User: The target is a DUF3304 domain-containing protein from Klebsiella, possibly just one domain of it, and the starting design is an 80-residue minibinder.

Target: DGMSGADLNLYNHGPDAIVSVQANGYGGPGANSSGGGGGFCCVMVPDVWRPGLTAKITWTSDPNAWIDPKHIPDDHASHYQRHGPITVPIERWEKGQGCGFDVHIFPCDKVRIVRSCIPPGQPGYPVPQSPPDWKQRAQKILIK

Starting design: SDDDNWIYFFSMDDDVSDEMKELFKKRLSEMTEKEVREIQKLFQKVMSNKELRKEFRKLFRKSKSPEALFKLLKKLLAKQ

This is the structural model for those sequences.
């Protein structure tokens, strides 16, 4: 069987912003806390799931991203935190659901990679949506 | 493994049109896994060289097809 093309999407389930993500050393998008969905072109993945499909994930977080965006210090990059590498299995997807390449990052350096033609937040998507109060709480504390 | 075993990334610039990105993905999906791996290796060699990357980006913007891009990768590497 062949390969199919996908965008790499990042979904951030933690309190810190993610400045960048890399899969197998290749760069992908960033995401604010409880955010994501910006696609990065492109990754070619087998059409049919196989045991042993993995990707090595690294990412950089910014714990100060919730500070007033108008007053970001010139040296803010010195506070970035590096995470990984973590070898993450690409979870089994149903035949015909090989859309996307969704990297989900959770607190405590936990990472899931799923593929789905169902968008996040809809029934049947493999990863539960972030609790809304977590995102609202984090923004409220840092901004106000 | 160091071959990264069955997934292959192609980092494309933001100024590449969505239409070209879709054509690129479609054309690669018509290839065997071995052919995709070989194209990705060529792509990576070009993108890891600052001067080849700049030349590739200029010519890529003018390209109308994925086949032209694959030929360009091979041409640029042959000049090394």

Where do they meet?

Reply: Every structure and binding outcome here is a computational prediction, not a measurement. The binder's first strand pairs with a target strand, with backbone hydrogen bonds from binder Y8, F10 and M12 to target M44, C42 and C41. Binder I7 and F9 rest against a largely hydrophobic patch that includes target Y26, V43 and V45. Two binder helices add contacts: the first carries K25, which forms a salt bridge with target D7, and the second reaches target M3, R50 and Y26.

User: What happens when the starting design gets D4E and Y8F?

Reply: This mutant is a poorer predicted binder. Binder position 4, in the opening loop, has no stable contact as either acid. F8 keeps the tyrosine's contact with target M3 and its backbone bond to M44. The missing hydroxyl may matter, but the contacts don't explain the loss, and both replacements are dropped.

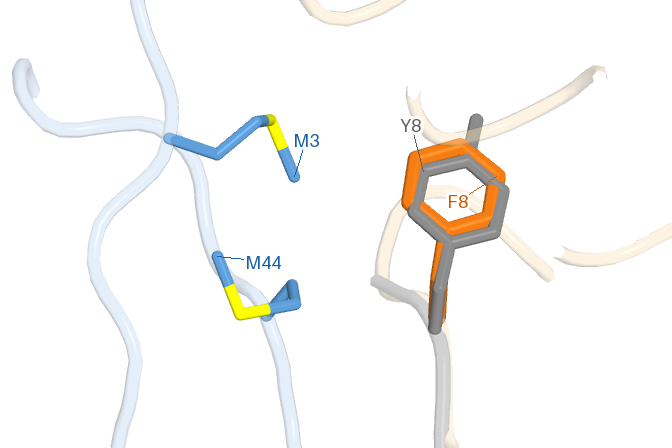
Y8F near target M3 and M44, with the old side chain in gray, the new one in orange and target residues in blue. Each close-up shows one of several predicted models, with close polar atoms joined by dashes; the text counts only contacts that most of the models share.

User: What about I7V with Y8L?

Reply: The pair is predicted to weaken binding greatly. In the starting design, binder I7 touches target V45 and I90, and Y8 lies against M3. The mutant cannot be placed reliably on the target, so there are no new contacts to compare. Shrinking neighboring side chains may remove too much of the surface that seats the strand.

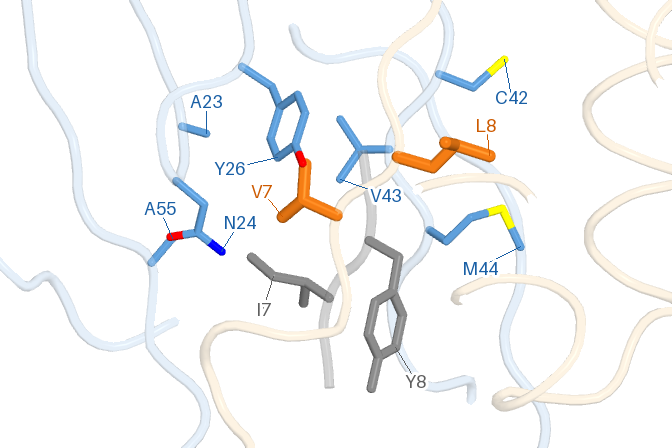
I7V and Y8L with target A23, N24, Y26, C42, V43, M44 and A55.

User: And S11Y together with K25Y?

Reply: That is a large predicted loss, again without a dependable binding arrangement. Binder S11, just past the strand, originally touches target F40, while K25 lies along G5, A6, C41 and C42 and pairs with D7. Tyrosine cannot form that salt bridge, and a bulky ring could crowd either position, so either replacement may be responsible.

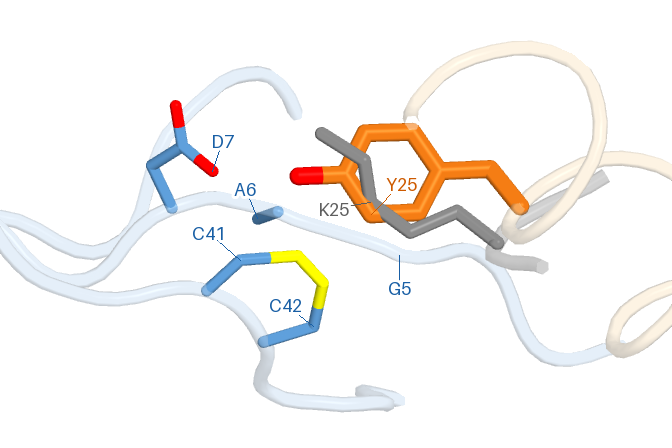
K25Y beside target G5, A6, D7, C41 and C42.

User: How does W6K fare?

Reply: It is a better predicted binder and becomes the best design so far. In the binder's opening loop, W6 rests against target P46, R50, G52 and L53. The lysine only grazes that area, while neighboring binder I7 gains contact with target V43. One possible reading is that a flexible side chain lets the loop settle better than a large ring does, even though it makes less contact itself.

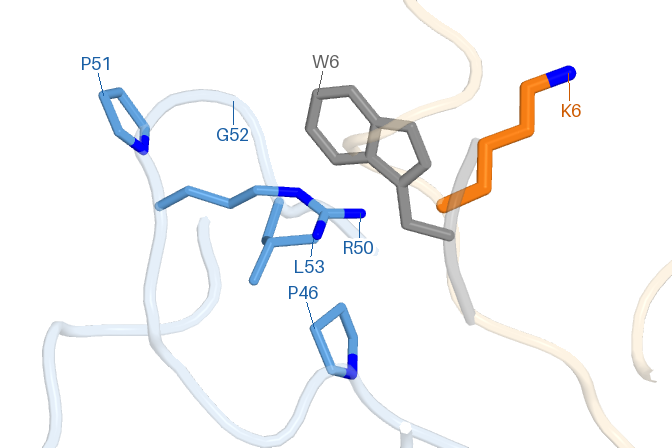
W6K next to target P46, R50, P51, G52 and L53.

User: With K6 in place, what do F9V and Q40E do?

Reply: Together they give a predicted gain, and both join K6 in the best design so far. Binder V9 keeps the phenylalanine's contacts with target A23, Y26, F40 and V43 but no longer reaches L8, N24 or F101. In the second helix, E40 gives up the glutamine's hydrogen bond to target Y26 and has no lasting contact.

The opening loop also rearranges. Binder N5 gains a backbone bond with target T54, and I7 bonds through its backbone to N24 and trades contact with I90 for A55. Valine suits strands and may leave room for this fit, though neither replacement can be credited separately.

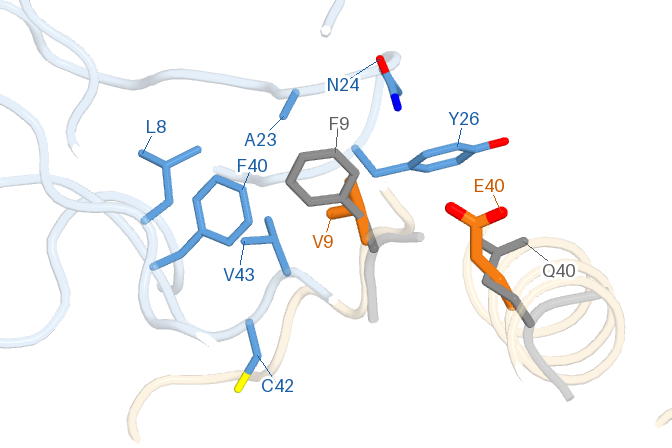
F9V and Q40E with target L8, A23, N24, Y26, F40, C42 and V43.

User: What does E33N do in the second helix?

Reply: It is predicted to weaken binding relative to the best design so far. Binder E33 touches target M3 and forms a salt bridge with R50, and asparagine keeps only the M3 contact. Binder N5 also loses its hold on target R50, G52 and T54. A short polar side chain may sit badly here, but this mutant alone cannot show which difference matters.

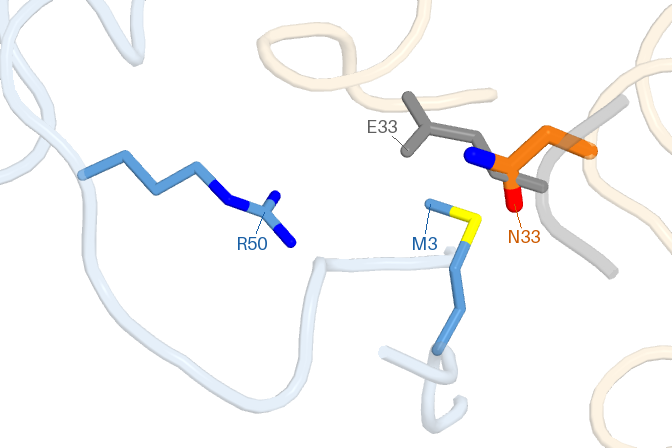
E33N near target M3 and R50.

User: And E33Q at the same position?

Reply: Predicted binding is essentially unchanged, so E33 stays. Glutamine also lacks the salt bridge to target R50, but it keeps the M3 contact, and binder V36 now touches M3 too. This suggests that the charge is dispensable and that asparagine's problem lies in its length or shape.

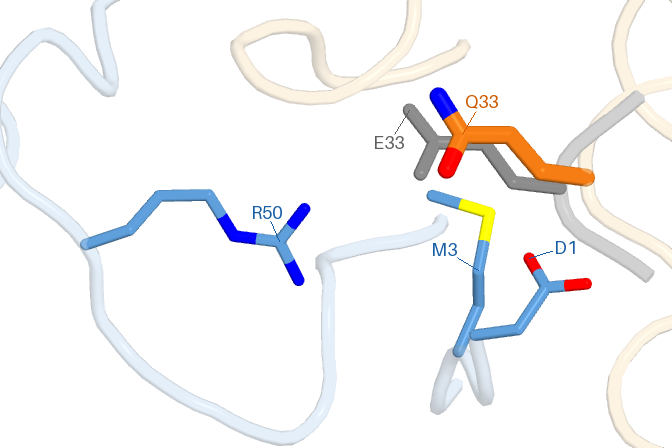
E33Q with target D1, M3 and R50.

User: Further along that helix, what about Q44E?

Reply: The result is a predicted loss. Binder Q44 lies against target Y26, whereas glutamate hardly reaches it. The two side chains are almost the same size, so the charge is the likely cause: it may favor water over the aromatic ring, or be repelled by binder E40 one turn away.

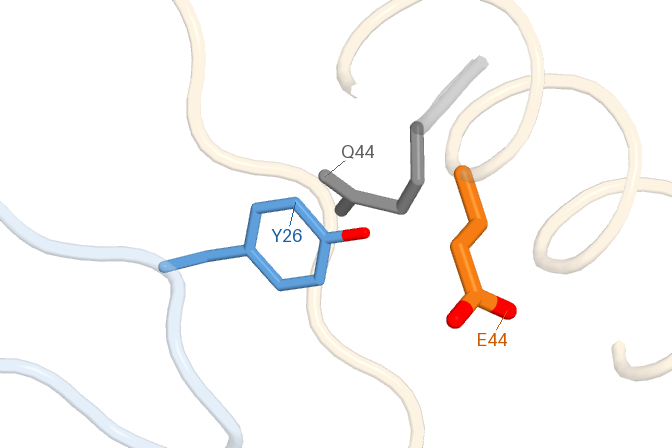
Q44E beside target Y26.

User: How about Y8M combined with E33Q?

Reply: This combination makes a poorer predicted binder. Binder M8 retains the contact with target M3 and the backbone bond to M44, while Q33 touches M3 without the R50 salt bridge. Since E33Q alone is neutral, Y8M is the likelier cause. Tyrosine may fit here better than flexible methionine, although their contact partners are the same.

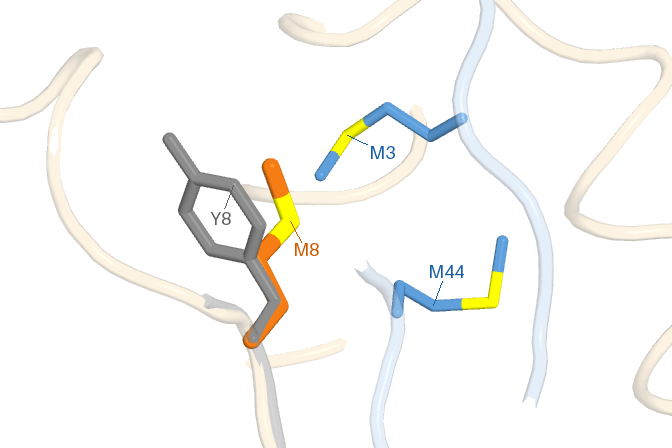
Y8M with target M3 and M44.

User: What happens with E33D?

Reply: Binding is predicted to weaken sharply. Aspartate keeps the negative charge, yet it makes no salt bridge with target R50 and only brushes M3. Binder Y8 gains contact with target M44, but N5 loses hydrogen bonds to R50 and T54, and I7 loses its bond to N24. As with asparagine, a polar group held close to the backbone seems ill suited to this spot beside a methionine.

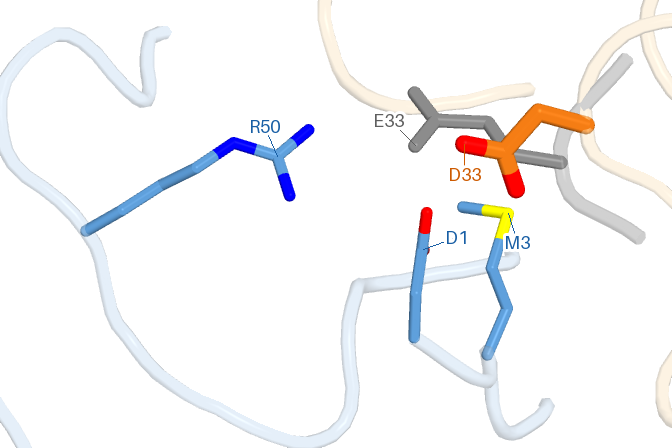
E33D near target D1, M3 and R50.

User: What about V9A plus K25R?

Reply: The mutant is a much poorer predicted binder. Binder A9 touches only target Y26, giving up A23, F40 and V43, and binder S11 also loses F40. R25 still meets target G5 and C42, but loses A6, C41 and the D7 salt bridge. Alanine looks too small for its patch, and arginine's broad tip may not fit where lysine does. Their shares of the loss cannot be separated.

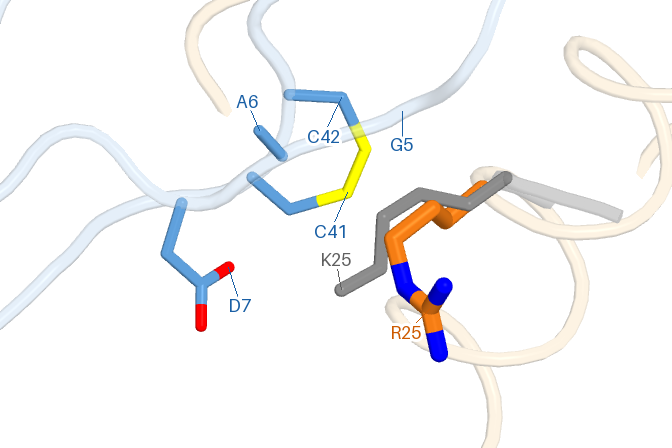
K25R beside target G5, A6, D7, C41 and C42.

User: And F10L with L28R?

Reply: They bring a large predicted loss. Binder F10 and L28, from the strand and first helix, both touch target M44. L10 keeps that contact and the backbone bond to C42, but R28 has no consistent contact. The binder shifts on the target, and its V9 leaves F40 and V43. Plausibly, a charge and a smaller side chain together disturb the hydrophobic cluster around M44.

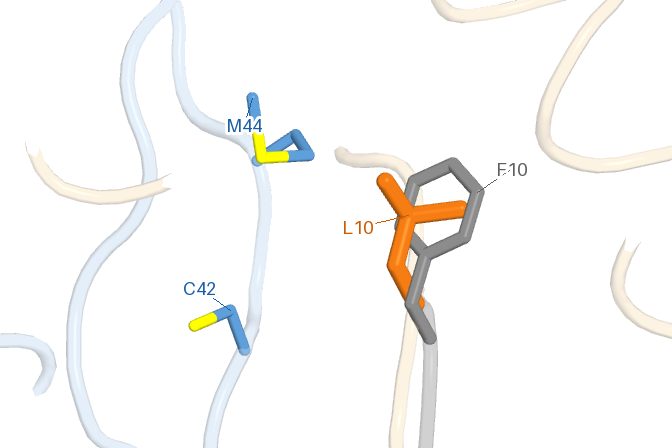
F10L with target C42 and M44.

User: What do E33P and Q44N do together?

Reply: There is no appreciable predicted change, and neither is kept. Binder P33 touches target M3 without the salt bridge, and N44 stays against Y26. Binder V36 gains contact with M3 and E40 with Y26, perhaps offsetting the loss of N5's bonds to R50 and T54 and of S11's contact with F40. Proline often disrupts helices, but seems tolerated here in this pairing.

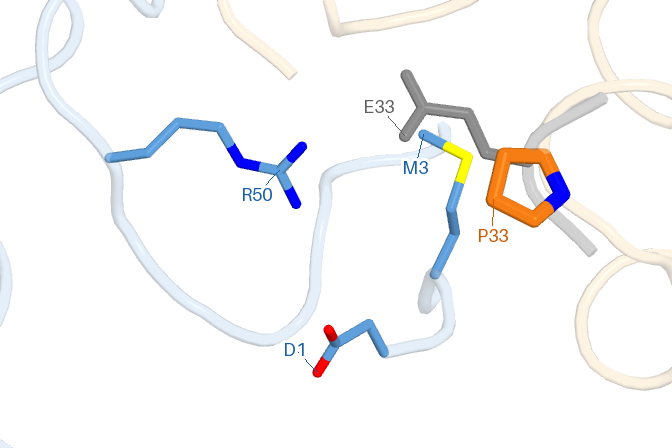
E33P near target D1, M3 and R50.

User: How do M12L and R57M fare?

Reply: They are predicted to strengthen binding, and both are carried into the best design so far. Binder L12, in the loop after the strand, keeps the methionine's backbone bond with target C41. Position 57, in the third helix, makes no persistent target contact before or after. Binder V36 gains target M3 while V9 loses V43. These small shifts don't explain the gain, which could come from either replacement, perhaps through the binder's own fold.

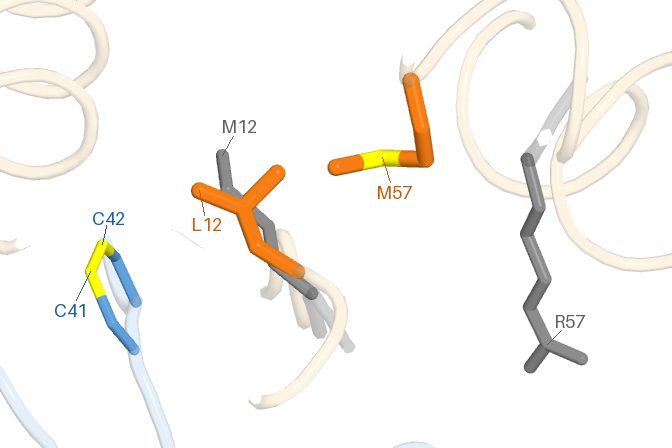
M12L and R57M, shown with target C41 and C42.

User: From there, what about V9A with F10L?

Reply: The predicted loss is large. Binder A9 keeps target Y26 but loses A23 and F40, while L10 preserves the phenylalanine's contacts with C42 and M44. Binder N5 loses a bond to target T54, and S11 leaves F40. New hydrogen bonds from binder K21 to target G39 and from Q44 to Y26 apparently do not compensate. The strand probably needs more hydrophobic bulk than this pair supplies.

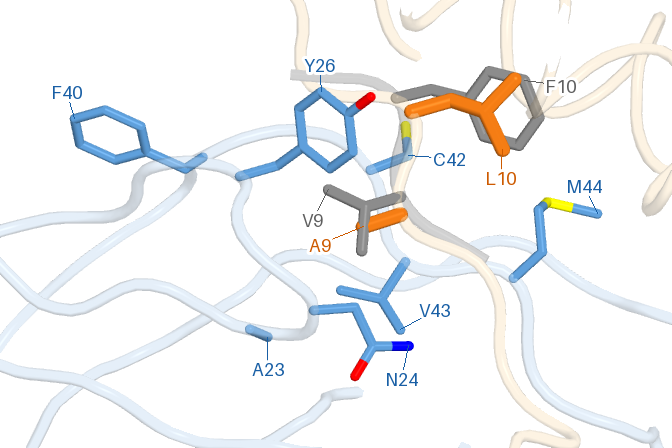
V9A and F10L with target A23, N24, Y26, F40, C42, V43 and M44.

User: And E33A?

Reply: Predicted binding stays about level, so glutamate is retained. Binder A33 still touches target M3, although the R50 salt bridge disappears and binder N5 loses bonds to R50 and T54. Those bonds therefore seem dispensable. What appears to hurt at position 33 is a short polar side chain, since a small nonpolar one is accepted.

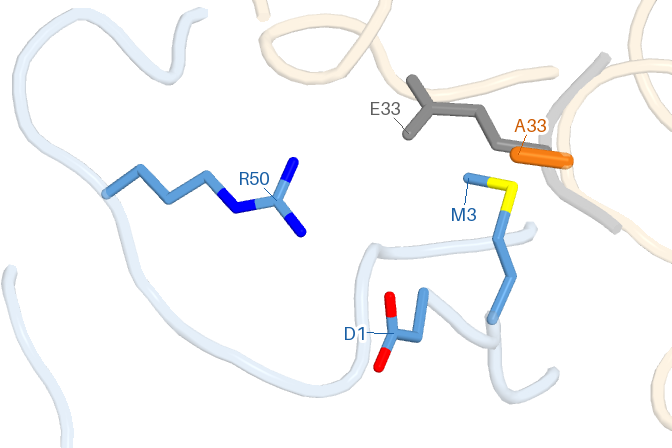
E33A with target D1, M3 and R50.

User: Which design comes out best overall?

Reply: The one carrying W6K, F9V, Q40E, M12L and R57M. It is a far better predicted binder than the starting design, and its interface is modelled with confidence.

Final design: SDDDNKIYVFSLDDDVSDEMKELFKKRLSEMTEKEVREIEKLFQKVMSNKELRKEFMKLFRKSKSPEALFKLLKKLLAKQ

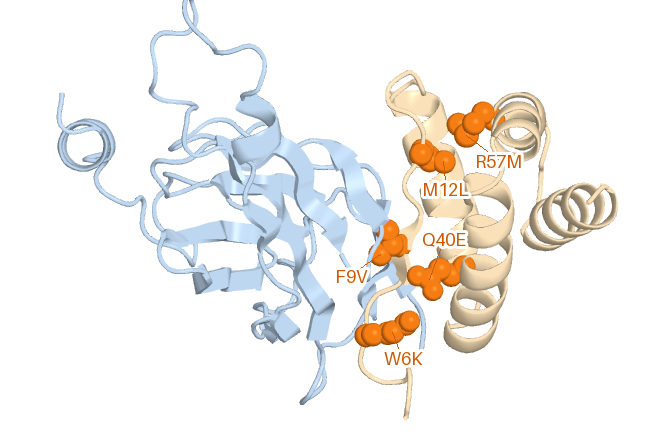
The whole final complex, with the target in pale blue, the binder in pale orange and side chains that differ from the start as orange spheres.

User: So what does this target want from a binder?

Reply: The predictions favor a strand whose backbone, at binder positions 8, 10 and 12, pairs with target M44, C42 and C41. Around it they favor isoleucine at 7 against target V43, V45, A55 and F101, tyrosine at 8 against M3, and valine at 9 against A23, Y26 and F40. Phenylalanine at 10 and leucine at 28 cover target M44, and lysine at 25 pairs with D7. Much of this rests on paired replacements, so individual preferences are tentative, as are the benefits of binder E40, L12 and M57.

Single replacements are clearer. The predictions prefer lysine to tryptophan at binder position 6, and neutral glutamine to glutamate at 44, beside target Y26. Position 33, against target M3, accepts glutamate, glutamine or alanine and needs no salt bridge. They argue against aspartate or asparagine there and, less directly, against alanine at 9, leucine at 10, arginine at 28, and replacing Y8 or K25.